# Reshaping a nanobody against a MerR-type helix-turn-helix protein

Our target was an HTH merR-type domain-containing protein from Lewinellaceae, or possibly one domain of it. The site was a mostly helical surface, with hydrophobic side chains flanked by acidic and basic ones.

The target sequence: MAKELTKDDLKLYYSIGEVSELLGINATKIRYWDKEFTHLKPNKNSRGDRRFTKENIKQLRQIDNLLNHRKFTIEGARQEIAAQKKGGSEDKDAVVSRLLRVRRRLEGML

The starting nanobody: QVQLVESGGGLVQAEGSLRLSCLVSGDVDTIVTMGWYRQAPGKQREFVARIFYNGITNYADSVRGRFTISKDNSKKTLYLQMGSLQPEDTAVYYCRLLSFSDYWGQGTQVTVSS

Predicted complex (target, then binder):
């Protein structure tokens, strides 16, 4: 018996307005980041309107975090994104490293 | 799989205060924007307040300065603190969670008497 898909399971593309509502990032900034971060490459419909995938939205969130919370320059963010792509297993190593630093700090205090 | 359960509605006097809660259960994506909407009798549902995944807030002009949206990630709860309530704030209030999927609560009635 095939699993019933919801409307949201079938949604492949999001308009720039939908992305703006989801992320709280105005459309002008999304267009600017699309220009500055060439890995986004959102599809365009026949009228030229941008169509964003779920991966594009995750990429925009990553860019927002780097620029607005971690205070990277645009070029710094490009370099960080490129480095993260090359080190795909780096998240696991980073988590382990953080846990080891916390442990050492606690041991030093006690 | 995500469920939203509103609470905290009721009857309150004009100029009074009320705090709505929305408990989120289930497995939720990391990109989450939450908000409150309301529907008064005979009117279309309207936006009240939202808090984006990055913590930025947005309010309808009719409630700005009187209502405060907040969340507590550890309790998986969205709040709406409503102050200086007026009869025109009478409505059913709905919690909304927007991720890649769009979820709505069942609504909670708020009635402001004069």
């Amino acid at each position: 018996m095939a699993k019933e898909l919801t409307k949201d399971d079938l949604k492949l593309y999001y308009s720039i307005g939908e992305v703006s509502e989801l992320l709280g990032i105005n459309a002008t900034k999304i267009r600017y980041w699309d220009k500055e971060f060439t890995h986004l490459k959102p599809n365009k419909n026949s009228r030229g309107d941008r169509r964003f995938t779920k991966e594009n939205i995750k990429q925009l969130r990553q860019i927002d975090n780097l620029l607005n919370h971690r205070k990277f320059t645009i070029e710094g963010a490009r370099q960080e994104i490129a480095a993260q792509k090359k080190g795909g297993s780096e998240d696991k190593d980073a988590v382990v490293s953080r846990l080891l630093r916390v442990r050492r700090r606690l041991e030093g205090m006690l | 799989q995500v469920q939203l359960v509103e609470s905290g509605g009721g009857l309150v006097q004009a100029e009074g205060s009320l705090r709505l809660s929305c408990l989120v259960s289930g497995d939720v994506d990391t990109i989450v924007t939450m908000g409150w909407y309301r529907q008064a009798p005979g009117k279309q549902r309207e936006f009240v307040a939202r808090i984006f995944y990055n913590g930025i807030t947005n309010y309808a002009d009719s409630v700005r300065g009187r209502f405060t949206i907040s969340k507590d990630n550890s309790k998986k709860t969205l709040y709406l603190q409503m102050g200086s309530l007026q009869p025109e704030d009478t409505a059913v209030y709905y919690c909304r969670l927007l991720s890649f999927s769009d979820y709505w609560g069942q609504g909670t009635q708020v009635t402001v008497s004069s």

All structures and binding outcomes here were computed, and none was measured. Numbering runs sequentially along each chain rather than following an antibody scheme.

At the start, the binder's CDR1 set Ile31 against target Leu22, Ile57, Lys58 and Arg61. In CDR2, Phe52 and Tyr53 covered target Leu23, while in CDR3, Phe100 lay against target Leu22, Lys54, Ile57 and Lys58. Binder Arg50 and Arg96 formed salt bridges with target Glu21. Each design carried substitutions made in the best binder so far, the incumbent, and was compared with it.

(1) Thr33→Ala + Thr57→Ile sharply decreased predicted affinity. In CDR1, Thr33 had hydrogen-bonded to the backbone of target Leu22, whereas Thr57 in CDR2 had no lasting contact. The variant could not be placed reliably on the target, and we could not separate the missing hydroxyl at position 33 from an indirect effect of the other substitution.

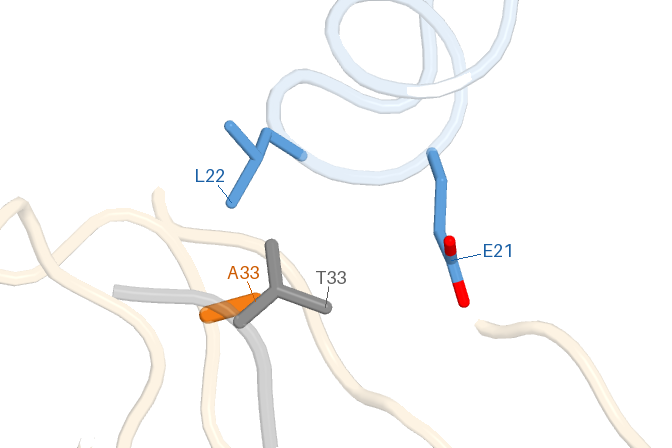
Thr33→Ala near target Glu21 and Leu22, with the old side chain gray, the new one orange and target residues blue. Each close-up shows one of several predicted models, with close polar atoms joined by dashes; some don't hold up in repeat predictions, and the text doesn't count them.

(2) Val32→Asn outperformed the starting design in silico and became the incumbent. The valine, in CDR1, had made no consistent contact, but asparagine lay against target Leu22 and Leu23 and hydrogen-bonded to Arg61. A small amide plausibly suited this border between hydrophobic and charged surface. The whole binder also shifted: its Asp29 paired with target Lys58 and its Phe52 reached target Leu22. Meanwhile, binder Arg96 and Leu98 let go of target Glu21, and Phe100 lost its backbone hydrogen bond to target Tyr14.

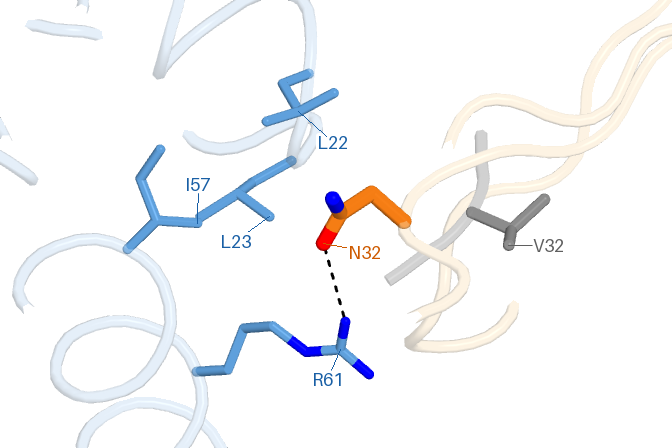
Val32→Asn beside target Leu22, Leu23, Ile57 and Arg61.

(3) Ile31→Leu + Phe100→His was predicted to be strongly deleterious. The backbone of Ile31 had bonded to target Arg61, and Phe100 had rested against target Tyr14, Lys54, Ile57 and Lys58. No dependable pose emerged. A smaller, more polar ring may have covered that surface poorly, although the altered branching at position 31 could also have mattered.

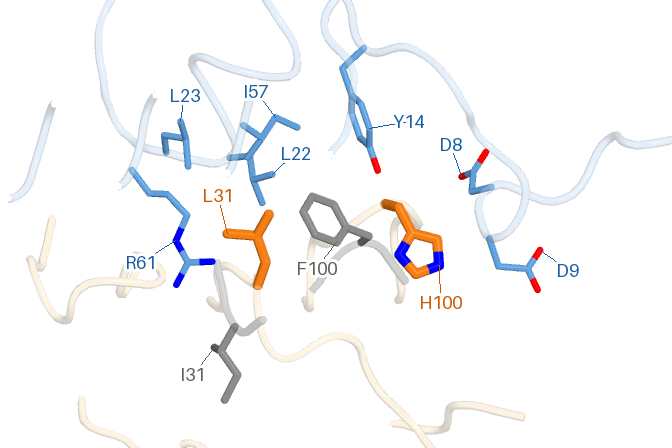
Ile31→Leu + Phe100→His with target Tyr14, Leu22, Ile57 and Arg61.

(4) With Thr30→Ile + Phe100→Trp, predicted affinity increased, and both were carried forward. In CDR1, Thr30 had only grazed target Lys58 and Arg61, whereas isoleucine packed against them. Trp100 retained target Lys54, Ile57 and Lys58, reached Asp8 and made a backbone hydrogen bond to Tyr14. Binder Tyr53 also settled against target Asp64. Lysine and arginine have hydrocarbon stems beneath their charges, so extra nonpolar surface probably helped, though neither substitution could be credited alone.

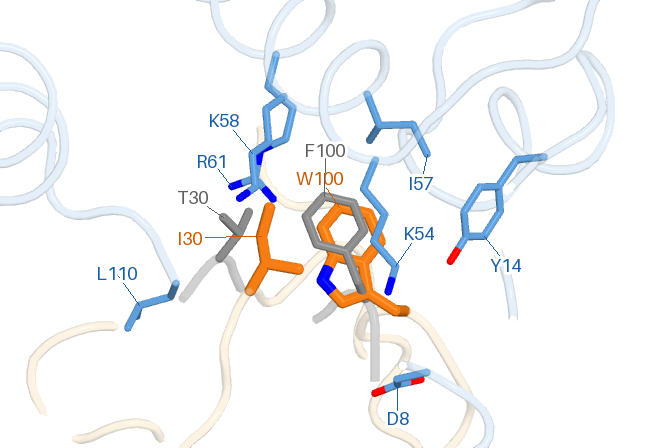
Thr30→Ile + Phe100→Trp among target Asp8, Tyr14, Lys54, Ile57, Lys58 and Arg61.

(5) Tyr103→Gly underperformed the new incumbent in silico by a wide margin. This CDR3 tyrosine had hydrogen-bonded to target Asp8, and without it the binder's placement was uncertain. Glycine removed the side chain and may also have loosened the loop carrying Trp100.

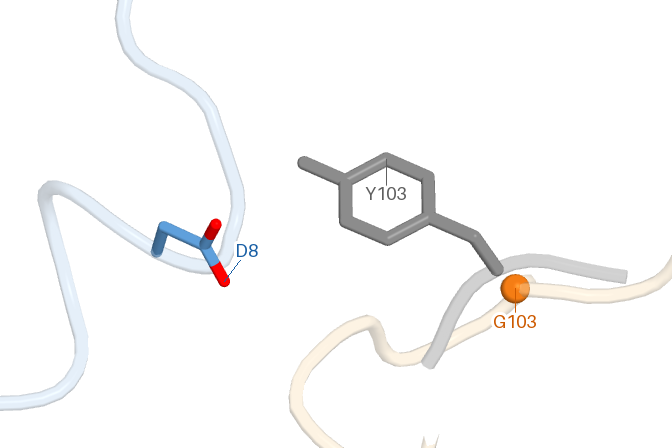
Tyr103→Gly near target Asp8, overlaid on the incumbent's pose.

(6) Asn54→Met lowered predicted affinity. In CDR2, the asparagine's hydrogen bond to target Asp64 gave way to methionine packing against target His69. An amide can donate a hydrogen bond to a carboxylate and a thioether cannot, and the new contact apparently did not compensate.

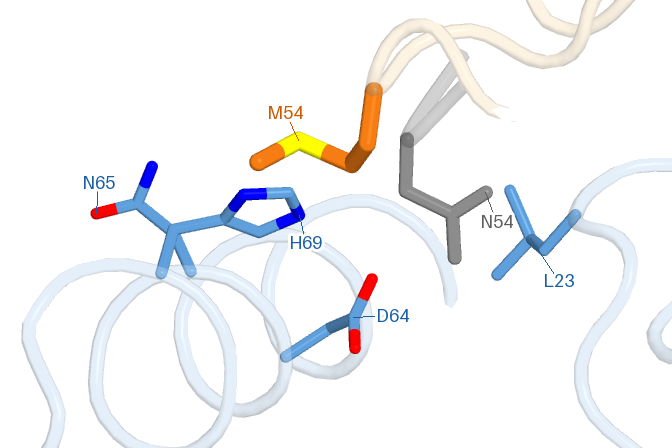
Asn54→Met with target Leu23, Asp64, Asn65 and His69.

(7) For Ile30→Arg + Tyr53→Leu + Ser101→Ala, predicted affinity fell steeply. Ile30 had leaned on target Lys58 and Arg61. Tyr53 had contacted target Leu23 and Arg61 and hydrogen-bonded to Asp64, while Ser101 in CDR3 had bonded to target Asp8. Adding positive charge beside basic residues and removing the phenol ring were both plausible costs, but without a trustworthy pose the cause stayed open.

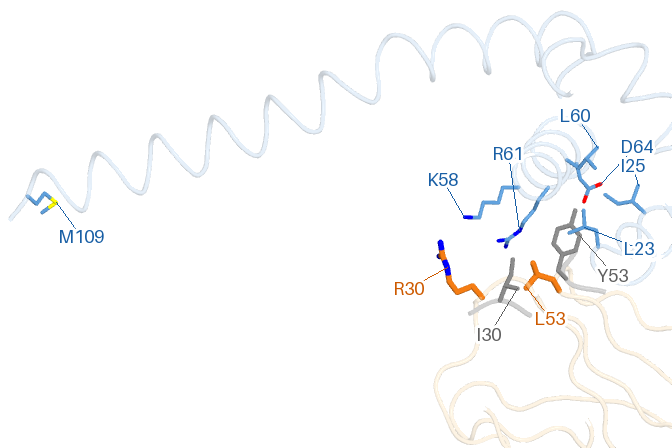
Ile30→Arg + Tyr53→Leu near target Leu23, Lys58, Arg61 and Asp64.

(8) Tyr53→His + Asn54→Gly + Ile56→Leu, all in CDR2, was predicted to be highly deleterious. Tyr53 and Asn54 had hydrogen-bonded to target Asp64, while Ile56 had merely brushed target Gly24. The variant found no convincing orientation. Disrupted bonding to that aspartate seemed a likely reason, but the substitutions were not separated.

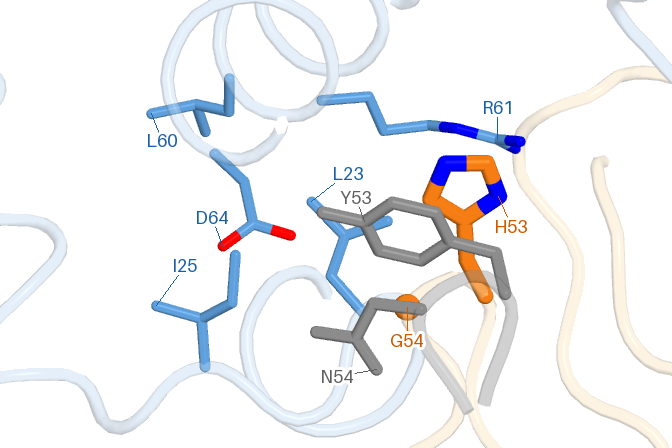
Tyr53→His + Asn54→Gly, superimposed on the incumbent's pose, with target Leu23, Arg61 and Asp64.

(9) Phe52→His underperformed in silico. Phenylalanine had covered target Leu23 and Gly24; histidine stayed on Gly24 and hydrogen-bonded to its backbone, but left the leucine. Binder Thr33 gained a bond to the backbone of target Glu21, while Tyr53 stopped packing against target Asp64. Here, covering hydrophobic surface seemed to be worth more than adding hydrogen bonds.

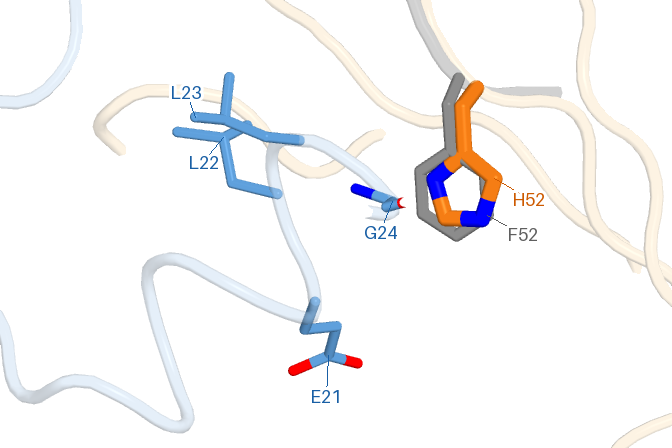
Phe52→His beside target Glu21, Leu22, Leu23 and Gly24.

(10) Ile30→Val was predicted to be roughly neutral, so isoleucine stayed. The shorter side chain left target Lys58 and only skimmed Arg61, and binder Tyr53 lost its packing against target Asp64. Binder Ser101, however, now touched target Lys7 and bonded to its backbone, which may have offset those losses.

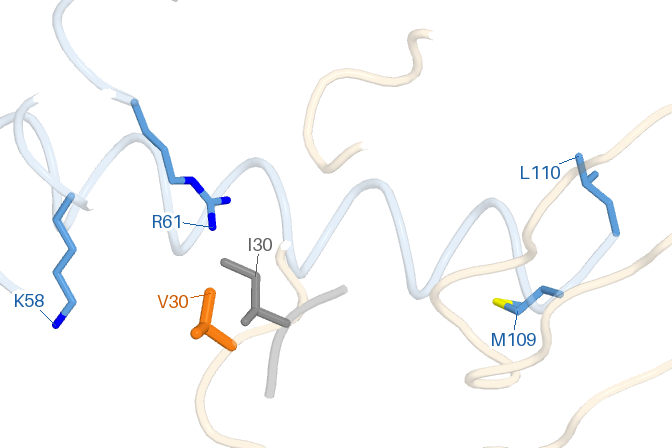
Ile30→Val near target Lys58 and Arg61.

(11) Predicted affinity decreased with Asn32→Tyr. The tyrosine made only glancing contact with target Leu22, giving up Leu23 and the hydrogen bond to Arg61. Binder Ile31 gained packing against target Leu22, Lys58 and Arg61 but lost its backbone bond, and target Asp64 lost the packing of binder Tyr53 and the bond from Asn54. The ring was probably too bulky for the asparagine's niche, with effects that spread into CDR2.

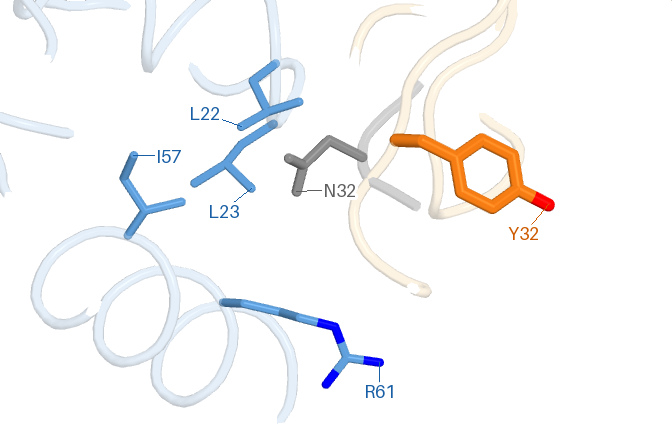
Asn32→Tyr with target Leu22, Leu23, Ile57 and Arg61.

(12) Trp100→Ser greatly underperformed the incumbent in silico. The tryptophan had spanned target Asp8, Lys54, Ile57 and Lys58, and the serine variant had no well-defined pose. Serine can still form backbone hydrogen bonds, so this lone substitution pointed to the broad aromatic surface as what mattered.

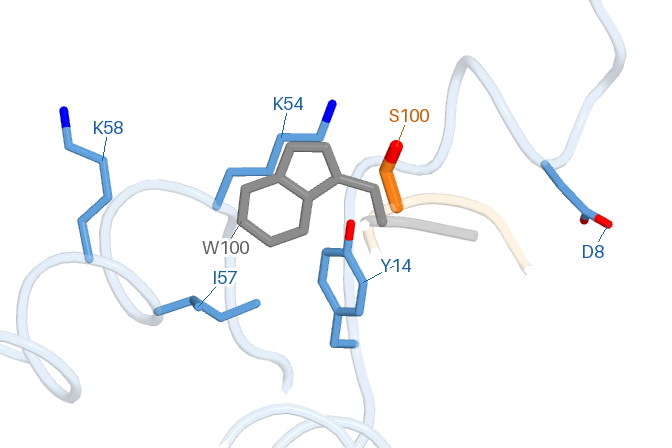
Trp100→Ser among target Asp8, Tyr14, Lys54, Ile57 and Lys58.

(13) Phe52→Glu + Tyr53→Thr brought a large drop in predicted affinity. Both rings had rested on target Leu23, with Tyr53 also bonding to target Asp64, and the new complex could not be modelled with confidence. The pair probably uncovered the leucine, and the added carboxylate may have been repelled by target Glu21.

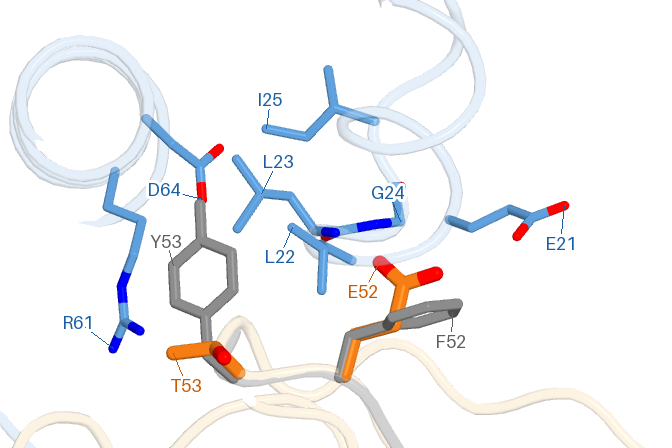
Phe52→Glu + Tyr53→Thr, overlaid on the incumbent's pose, with target Glu21, Leu23, Gly24 and Asp64.

(14) Asp29→Arg + Tyr103→Gly was predicted to be severely deleterious. In CDR1, Asp29 had lightly touched target Lys58, and Tyr103 had bonded to target Asp8. No reliable pose remained. Because Tyr103→Gly had done comparable damage alone, we learned little about the charge reversal.

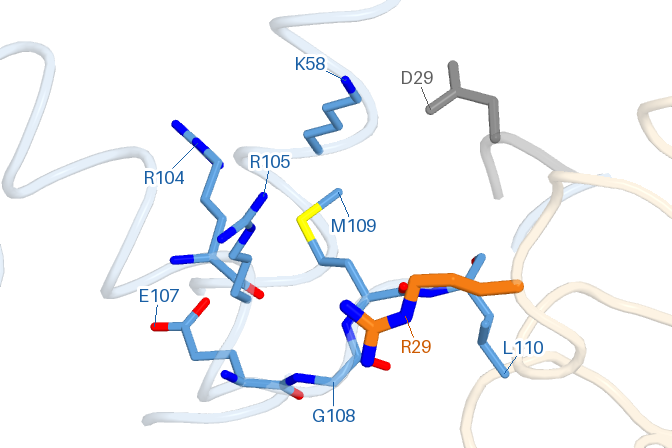
Asp29→Arg near target Lys58, superimposed on the incumbent's pose.

(15) Leu98→Arg + Ser101→Gly, in CDR3, was predicted to be beneficial and gave a new incumbent. Arg98 kept the leucine's contact with target Leu22 and added a salt bridge to Glu21. Arginine plausibly suited this spot by offering both a nonpolar stem and a charged tip. Gly101 surrendered the serine's hydrogen bonding to target Asp8, and whether it helped or was merely tolerated remained unknown.

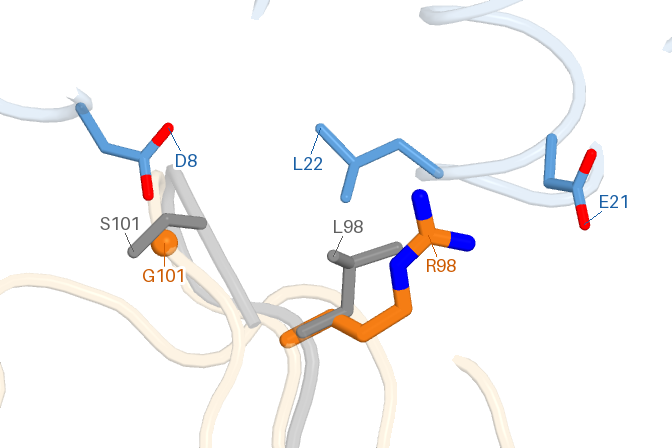
Leu98→Arg + Ser101→Gly with target Asp8, Glu21 and Leu22.

(16) Asp29→Glu + Thr33→Ala + Phe52→Tyr increased predicted affinity, and all were kept. The longer Glu29 formed a salt bridge with target Lys58, which aspartate had scarcely reached. Tyr52 stayed on target Leu23 and Gly24 but left Leu22, which binder Trp100 now contacted. Ala33 lost the hydrogen bond to that leucine's backbone. The salt bridge may have driven the gain, but it was not isolated. Thr33→Ala had also appeared in design 1, suggesting that the loss there depended on Thr57→Ile or on the earlier background.

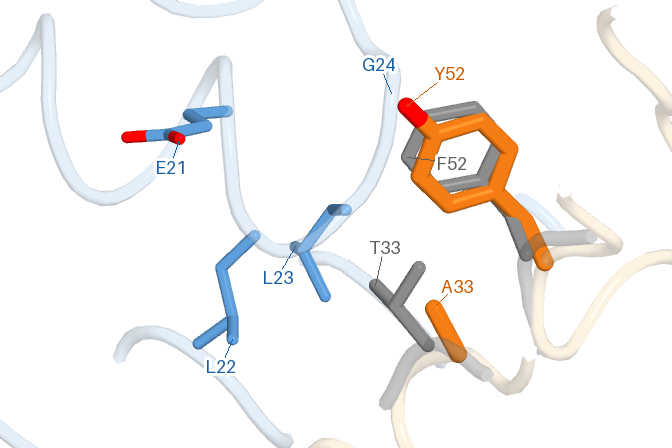
Thr33→Ala + Phe52→Tyr beside target Glu21, Leu22, Leu23 and Gly24.

Design 16 was the best overall, combining the substitutions of designs 2, 4, 15 and 16. It far outperformed the starting nanobody in silico, and its interface was modelled with confidence.

Its sequence: QVQLVESGGGLVQAEGSLRLSCLVSGDVEIINAMGWYRQAPGKQREFVARIYYNGITNYADSVRGRFTISKDNSKKTLYLQMGSLQPEDTAVYYCRLRSWGDYWGQGTQVTVSS

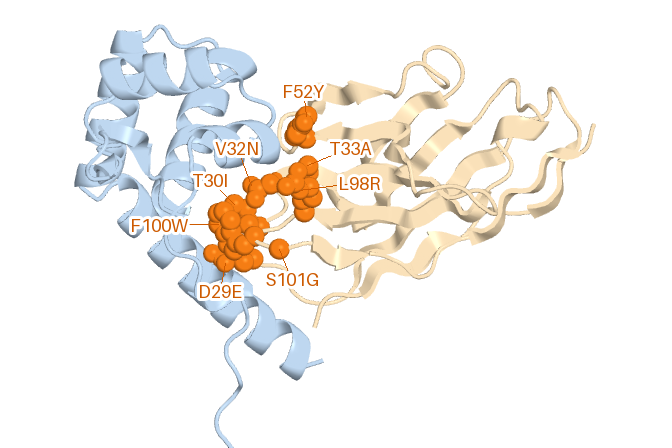
The final complex, with the target pale blue, the binder pale orange and side chains that differ from the start as orange spheres.

So what did this target want from a binder? The predictions favored a large aromatic at binder position 100, over target Leu22, Lys54, Ile57 and Lys58, and aromatic rings at 52 and 53 over target Leu23. They favored a compact amide at 32, bonding to target Arg61, and hydrogen-bond donors at 53 and 54 facing target Asp64. Isoleucine or valine served at 30, beside Ile31, whose backbone held target Arg61. Around this core, the preferred design matched charges, with Glu29 opposite target Lys58 and Arg98 opposite target Glu21, although each arrived alongside other substitutions.

The predictions argued against a small polar residue at binder position 100, glycine in place of Tyr103, a bulky ring at 32, histidine at 52 and methionine at 54. New contacts tended not to pay when they displaced well-matched ones.